The starting design is a 119-residue nanobody directed at a bacterial DUF3303 domain-containing protein.

Target sequence: MLFMVIEKFRGQDIKAVYRQFRDKGRMTPDGLAFVGSWVTADNGRCFQLMECDDLTLLQRWAAEWSHLVEFEIVPVVTGKETAAALAGQL

Starting nanobody: EVQLVESGGGVVQPGGSLRLSCAASGFTFRQFAMSWVRQAPGKGPEWVSWINEGGSYTFYADSVKGRFTISRDNSKNTLYLQMNSLRPEDTALYYCATDGPHGQEVFSSSQGTLVTVSS

Predicted starting complex, target first:
Amino acid sequence: MLFMVIEKFRGQDIKAVYRQFRDKGRMTPDGLAFVGSWVTADNGRCFQLMECDDLTLLQRWAAEWSHLVEFEIVPVVTGKETAAALAGQL
Amino acid sequence: EVQLVESGGGVVQPGGSLRLSCAASGFTFRQFAMSWVRQAPGKGPEWVSWINEGGSYTFYADSVKGRFTISRDNSKNTLYLQMNSLRPEDTALYYCATDGPHGQEVFSSSQGTLVTVSS
């Protein structure tokens, strides 16, 4: 199941995130997969696509980063999946 | 001390195959996404392939899709690149690097392994 993890860097301090990443890596538990990320041009937020079947893995992972990052975790599907789900209603 | 050590390069004929290895130590390998990067003589570095921390997602440059396969073994702290159907334009110094949270290199090898594809 896919999730868009919307991250806002506390104090606008993206470099603190990079330092912890350098020291510890992503710290994802087994079963939580990183797919990709996009950073806003002002360095203030990240949109990070992640996959797991157990939402508590996202909770555990977010706790490792919550001192640096405010999170909004949004379940998502692909645009093709949405189109398929709605095809009988067109 | 962080180390990334490549091996498996050599001289092969066009159409040949090689398997590159990158042995990692001094950091928690399974917590980093990894890339292969190559640099041909007289050219800038070119990204080749990427794999996430668990190995469930991979991406390739268009120039190598269908010919190269990236993989990793987190129990051995080792990254691999299987290169098939090699071409003269694949001639380059190949090195591995860790990716940062947003694609920047965090740790990279300075040595690499040389791949030469020629008759």
């Amino acid at each position: 199941m896919l999730f868009m993890v919307i991250e806002k860097f506390r104090g606008q301090d993206i470099k603190a995130v990079y330092r912890q990443f350098r020291d510890k890596g992503r710290m994802t538990p087994d079963g939580l997969a990183f797919v990709g990320s996009w950073v806003t041009a002002d360095n203030g937020r990240c949109f990070q696509l992640m996959e797991c079947d157990d939402l508590t893995l996202l909770q555990r992972w977010a706790a490792e980063w919550s001192h640096l990052v405010e999170f909004e975790i949004v379940p998502v599907v692909t645009g093709k999946e949405t189109a398929a789900a709605l095809a009988g209603q067109l | 001390e962080v180390q990334l050590v490549e091996s498996g390069g050599g001289v092969v004929q066009p159409g040949g195959s090689l398997r590159l290895s990158c042995a990692a130590s001094g950091f928690t390998f399974r917590q980093f996404a990894m890339s292969w990067v190559r640099q041909a003589p007289g050219k800038g570095p070119e990204w080749v392939s990427w794999i996430n921390e668990g190995g469930s997602y991979t991406f390739y440059a268009d120039s190598v899709k269908g010919r190269f396969t990236i993989s990793r073994d987190n129990s051995k702290n080792t990254l691999y690149l299987q290169m098939n159907s090699l071409r003269p334009e694949d001639t380059a110094l190949y090195y591995c690097a860790t990716d940062g949270p947003h694609g920047q290199e965090v740790f990279s090898s300075s040595q690499g392994t040389l791949v030469t594809v020629s008759s």

Every structure and every effect on binding described here comes from computational prediction, and none has been measured. Residues are numbered sequentially along each chain, not by an antibody scheme.

The nanobody meets the target with all three of its binding loops, the CDRs. In CDR1, Gln31 hydrogen bonds to the backbone of the target loop at Arg26, Met27 and Thr28, while Phe32 rests against the target's Phe21 and Gly25. In CDR2, Trp50 leans on the target's strand residue Phe34, and Asn52 hydrogen bonds to that residue's backbone. Nearby, Glu53 forms a salt bridge with the target's Arg26, and Tyr57 lies across the target's Ala33, Val35 and Glu51. In CDR3, Pro101 and His102 touch both helix and strand residues of the target, while Gln104 and Val106 meet its helical Tyr18 and Arg22, respectively. This design is the first running best.

E53P, in CDR2, is computed to be strongly unfavorable. Glu53 lies against the target's Arg26 and pairs with its positive charge, whereas the proline variant cannot be placed reliably on the target. Proline both removes the charge and restricts the backbone, and either could be responsible.

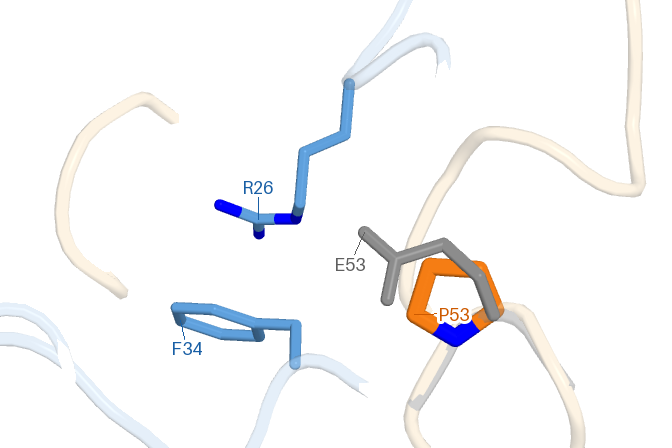
E53P laid onto the earlier design's pose, with the old side chain in gray, the new one in orange and the target's Arg26 and Phe34 in blue. Here and below, any dashes link polar atoms that lie close in one sampled model; the text goes by what most predictions agree on, which may be fewer bonds.

P101Q, in CDR3, is predicted to be neutral. Pro101 contacts the target's Tyr18 and Phe21 and makes a backbone hydrogen bond to Ser37, while glutamine settles against the target's Phe34 and Ser37. The binder's neighboring His102 loses its contacts with Ile14 and Val39 and its hydrogen bond to Tyr18. The new packing may offset these losses, but with no net gain, Pro101 stays.

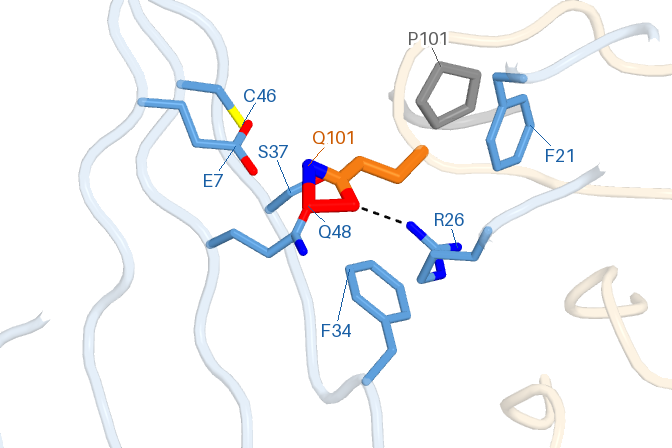
P101Q among target residues including Phe21, Phe34 and Ser37.

N52T, in CDR2, gives a much poorer predicted binder. Asn52 hydrogen bonds to the backbone of the target's Phe34, and with threonine no dependable binding arrangement emerges. Threonine is also polar, but its shorter, branched side chain may be unable to reach the same partner.

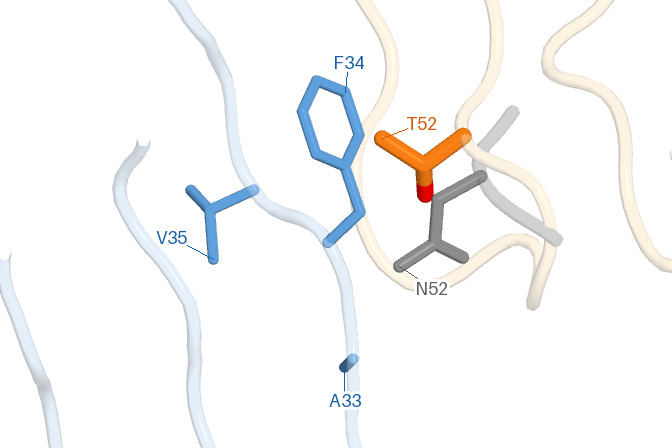
N52T beside the target's Ala33, Phe34 and Val35.

F107G, near the end of CDR3, leaves predicted binding about the same. Phe107 only grazes the target's Arg22, and glycine makes no consistent contact. Elsewhere, the binder's Phe32 gains contact with Lys24, while His102 loses Ile14 and its hydrogen bond to Tyr18, and Gln104 also leaves Tyr18. The ring at 107 seems dispensable here, though the substitution is not kept.

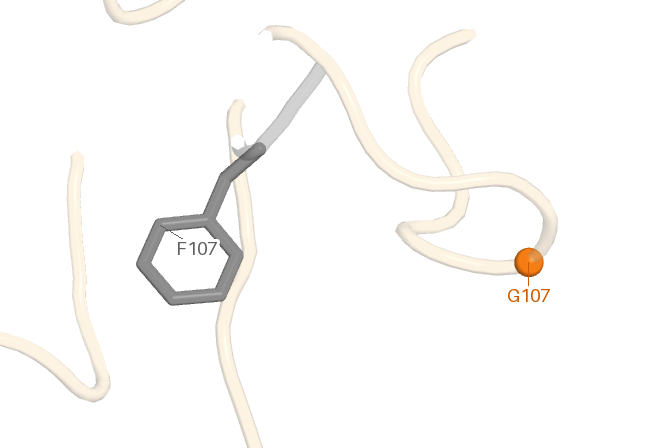
F107G, with the old binder laid onto the new pose and no target residue near enough to draw.

For F32V/E53L, spanning CDR1 and CDR2, the predicted effect is strongly negative. Valine removes the ring that meets the target's Phe21 and Gly25, and leucine removes the charge that pairs with its Arg26. The nanobody's placement becomes uncertain, and this variant cannot show how much each substitution contributes.

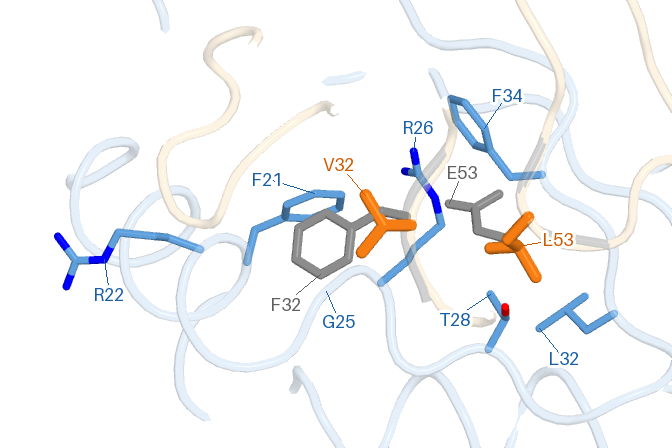
F32V/E53L laid onto the earlier design's pose, near the target's Phe21, Gly25 and Arg26.

N52A is predicted to be highly deleterious. Alanine's methyl group cannot hydrogen bond to the backbone of the target's Phe34 as asparagine does, and no convincing complex is found. Together with the threonine result, this suggests that the position depends on the reach and geometry of the asparagine amide.

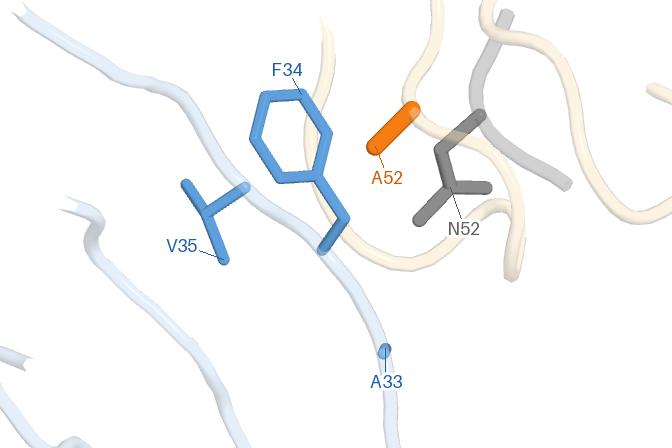
N52A next to the target's Ala33, Phe34 and Val35.

With F32S, in CDR1, predicted binding is much weaker. Phenylalanine offers a broad surface to the target's Phe21 and Gly25, where a helix gives way to a loop, and the serine variant has no well-defined placement. A small polar side chain probably leaves too much of that patch uncovered.

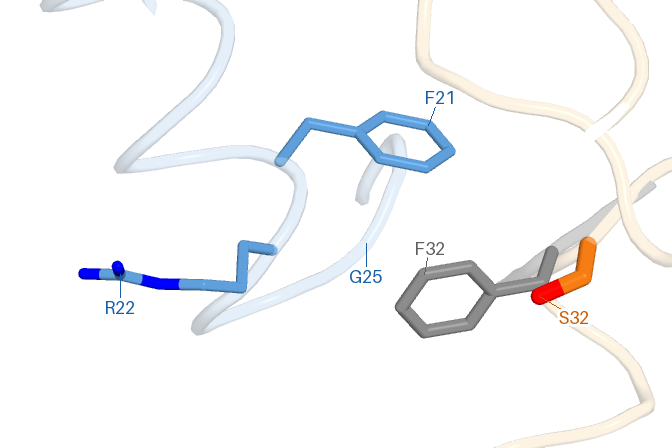
F32S facing the target's Phe21, Arg22 and Gly25.

H102P, in CDR3, is a poorer predicted binder. His102 sits among the target's Phe9, Ile14, Tyr18, Val39 and Cys46 and hydrogen bonds to Tyr18, while the proline complex is too uncertain for contacts to be assigned. Proline probably cannot reach far enough to fill this pocket, and following Pro101 it may also stiffen the loop in an unsuitable shape.

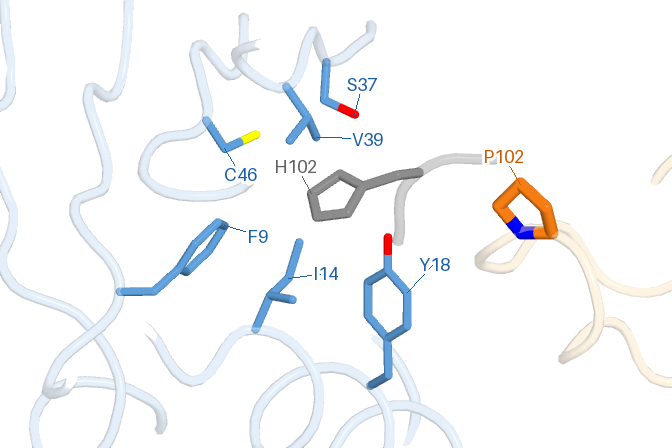
H102P laid onto the earlier design's pose, among the target's Phe9, Ile14, Tyr18, Ser37, Val39 and Cys46.

F32Y is computed to be favorable. Tyrosine preserves the ring contacts with the target's Phe21 and Gly25 and adds hydrogen bonds to the backbone of Phe21, Arg22 and Gly25. Carbonyl groups at the end of a helix often lack partners within it, which may explain why a hydroxyl held out on a ring suits this spot in the present design. The variant becomes the running best.

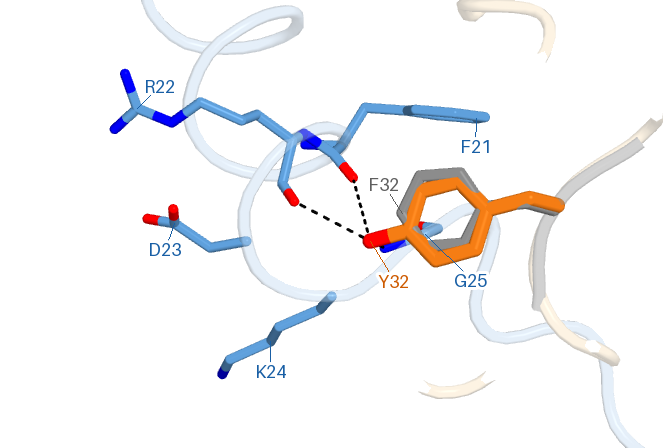
F32Y alongside the target segment from Phe21 to Gly25.

A33W/E53F, in CDR1 and CDR2, is a far poorer predicted binder than the running best. The binder's Ala33 has only marginal contact with the target's Arg26, while Glu53 forms the salt bridge to it. With two large aromatic groups in their place, the nanobody finds no reliable position. Crowding and loss of charge are both plausible causes, and they cannot be separated here.

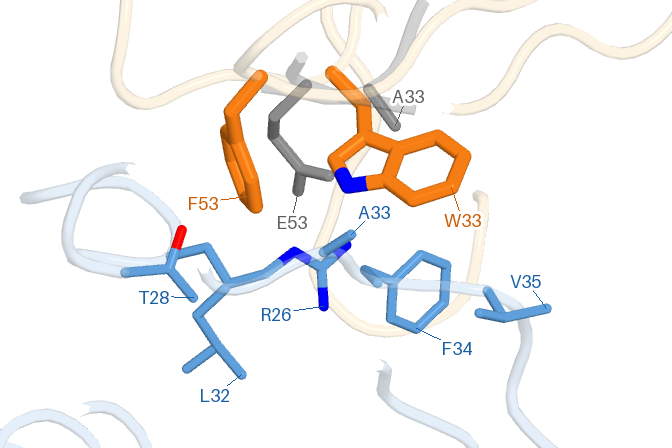
A33W/E53F near target residues including Arg26, Thr28 and Phe34.

Q104G, in CDR3, is predicted to be beneficial. Gln104 lies against the target's Tyr18, whereas glycine has no lasting contact with the target, so the contacts do not explain the gain. Glycine can adopt backbone angles that are difficult for other residues and might let the loop settle more easily. Gly104 joins Tyr32 in the running best.

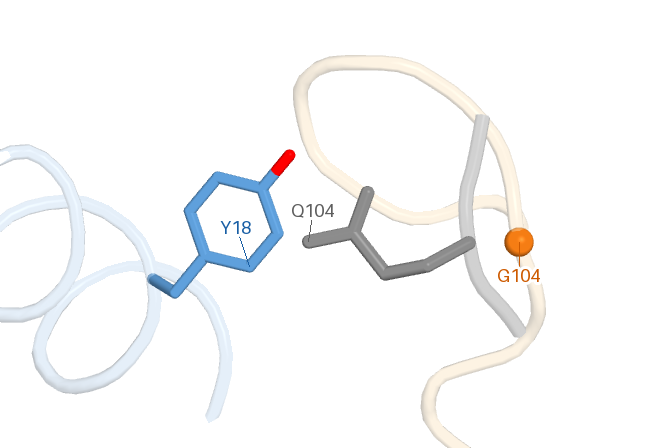
Q104G beside the target's Tyr18.

F107L has essentially no predicted effect. Leucine trades phenylalanine's glancing contact with the target's Arg22 for packing against Phe21. The binder's Pro101 and His102 gain backbone hydrogen bonds to Arg26 and Ser37, respectively, and His102 picks up Cys46, but the binder's Val106 loses Phe21 and Arg22. The gains and losses appear to cancel, and the running best retains Phe107.

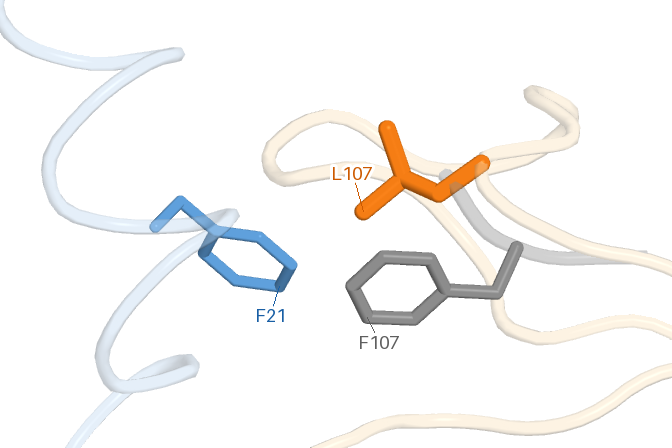
F107L by the target's Phe21, with the old binder laid onto the new pose.

Y57L, in CDR2, is computed to be very unfavorable. Tyr57 covers the target's strand residues Ala33, Val35 and Glu51 and hydrogen bonds to Glu51, while the leucine variant yields no trustworthy arrangement. Leucine offers neither a flat ring nor a hydroxyl, which suggests that nonpolar bulk alone is insufficient here.

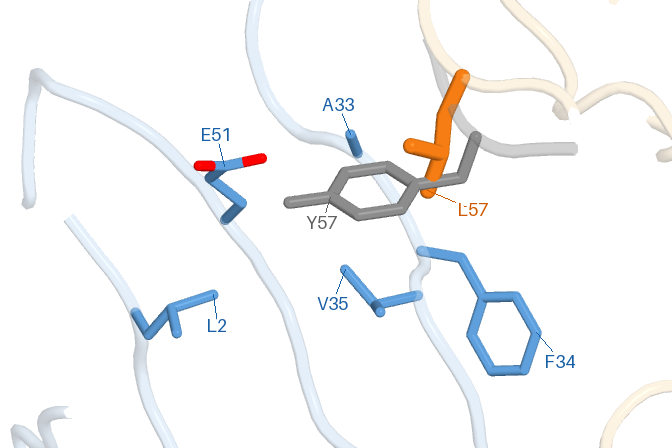
Y57L over target residues including Ala33, Val35 and Glu51.

With H102F, in CDR3, predicted binding is stronger. In the running best, His102 contacts the target's Phe9, Ile14, Tyr18 and Val39 and hydrogen bonds to Tyr18. Phenylalanine gives up that bond but keeps the packing, extends it to Val17 and Cys46, and makes a backbone hydrogen bond to Ser37. The binder's Pro101 also gains a backbone hydrogen bond to Arg26, and its Phe107 comes to rest on Arg22. This largely hydrophobic pocket between helix and strands probably suits a nonpolar ring better than histidine's polar one. Phe102 is carried forward.

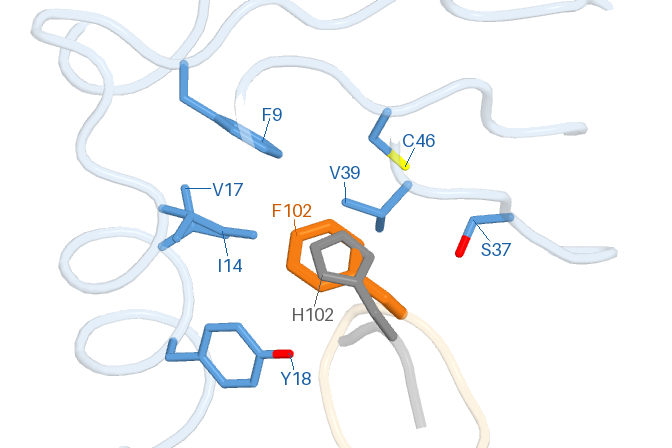
H102F among the target's Phe9, Ile14, Val17, Tyr18, Ser37, Val39 and Cys46.

The predicted effect of F102T is negative. Threonine restores a hydrogen bond to the target's Tyr18, but of phenylalanine's packing partners it keeps only Val39, and the backbone bond to Ser37 disappears. Filling the pocket seems to matter more than bonding to Tyr18, and Phe102 stays.

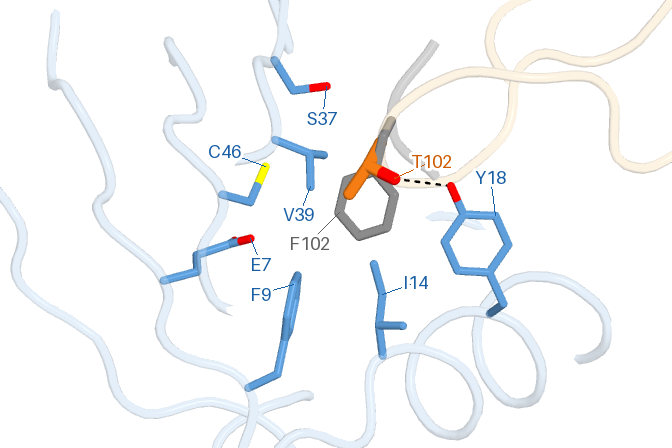
F102T with target residues including Phe9, Ile14, Tyr18 and Val39.

Y32F/F107L, in CDR1 and CDR3, is a better predicted binder and becomes the running best. Phe32 gives up tyrosine's hydrogen bonds to the target backbone, keeps Phe21 and Gly25, and adds contact with Lys24. Leu107 touches only the target's Phe21, where Phe107 meets Tyr18, Phe21 and Arg22. These contacts offer no clear explanation, and neither substitution can take the credit. In earlier backgrounds, tyrosine is favored at 32 and F107L is neutral, so the effect of each may depend on the surrounding sequence.

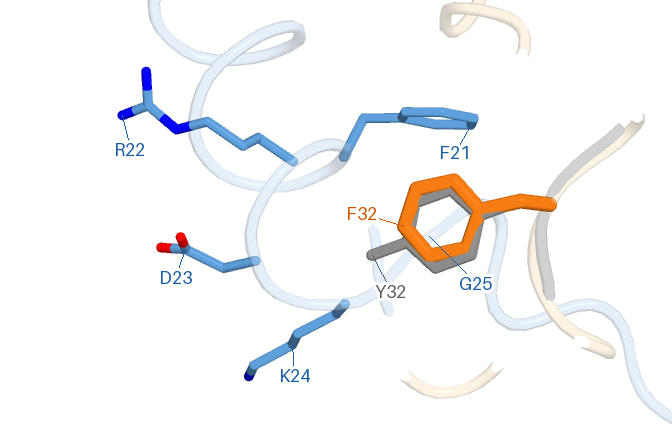
Y32F next to the target's Phe21, Lys24 and Gly25.

E53A/L107R, in CDR2 and CDR3, is predicted to be strongly deleterious. Alanine cannot form the salt bridge to the target's Arg26, and arginine puts a positive charge where leucine meets the target's Phe21. The resulting complex is poorly defined. Loss of the salt bridge would fit the other variants at 53, but the arginine may contribute too.

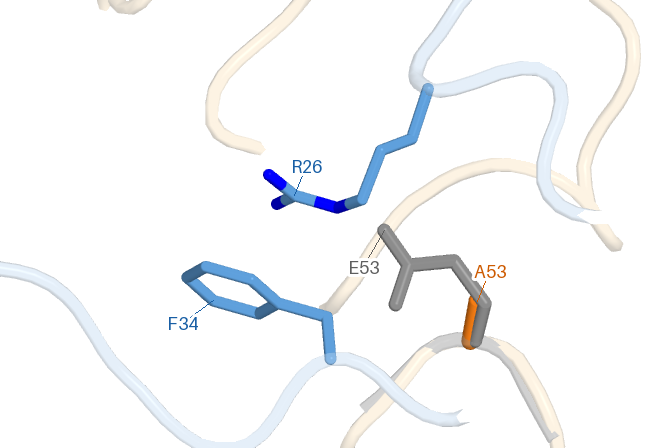
E53A laid onto the earlier design's pose, beside the target's Arg26 and Phe34.

For F32N/N52L, in CDR1 and CDR2, predicted binding is far weaker. A small polar amide replaces the ring that covers the target's Phe21, Lys24 and Gly25, while the leucine side chain at 52 cannot hydrogen bond to the backbone of the target's Phe34. The nanobody no longer takes up a clear position. Both sites are sensitive to single substitutions, so either change, or both, could account for the loss.

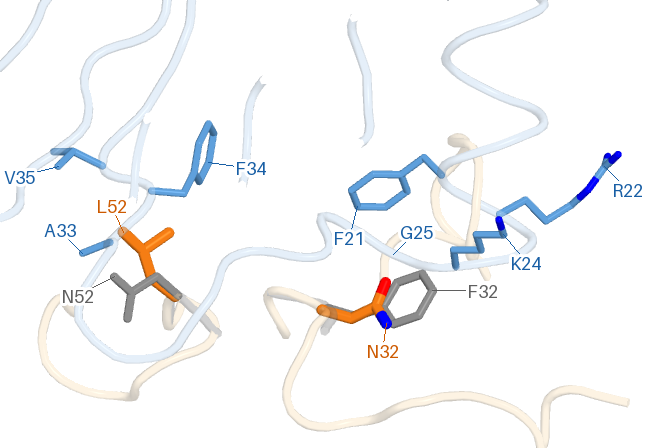
F32N/N52L laid onto the earlier design's pose, near target residues including Phe21, Lys24, Gly25 and Phe34.

The best design overall is the one reached with Y32F/F107L. Because position 32 has returned to phenylalanine, it differs from the start only by H102F/Q104G/F107L, all in CDR3. It is a far better predicted binder than the starting nanobody, and its interface is modelled with confidence.

Final nanobody: EVQLVESGGGVVQPGGSLRLSCAASGFTFRQFAMSWVRQAPGKGPEWVSWINEGGSYTFYADSVKGRFTISRDNSKNTLYLQMNSLRPEDTALYYCATDGPFGGEVLSSSQGTLVTVSS

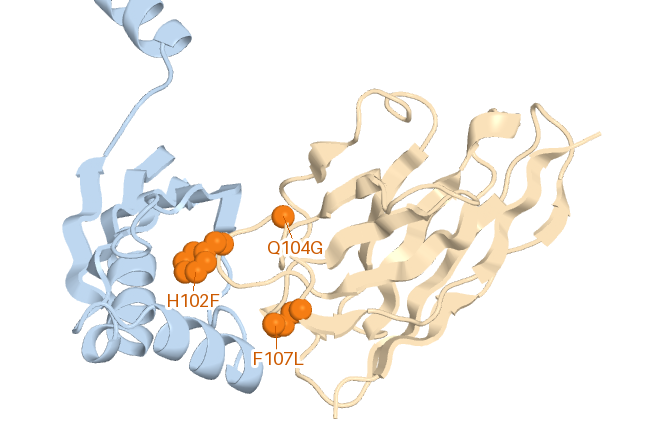
The whole final complex, with the target in pale blue, the binder in pale orange and the side chains changed by H102F/Q104G/F107L as orange spheres.

Against this target, the predictions favor a binder that preserves its CDR1 and CDR2 anchors. These are an aromatic ring at 32, phenylalanine or tyrosine depending on the background, over the target's Phe21 and Gly25; asparagine at 52 for the backbone of the target's Phe34; glutamate at 53 for its Arg26; and tyrosine at 57 across its Val35 and Glu51. The binder's Gln31 and Trp50 make the same contacts in the first and final designs, but no variant tests them.

In CDR3, the predictions favor a nonpolar ring at 102 to fill the pocket lined by the target's Phe9, Ile14, Tyr18, Val39 and Cys46. They also prefer glycine to glutamine at 104, and in the final design the binder's neighboring Glu105 touches and hydrogen bonds to the target's Tyr18. Positions 101 and 107 are more tolerant, with proline and leucine both resting on the target's Phe21. The changes to avoid are a small side chain at 32 or 102, loss of the amide at 52, loss of the negative charge at 53, and an aliphatic replacement for the tyrosine at 57.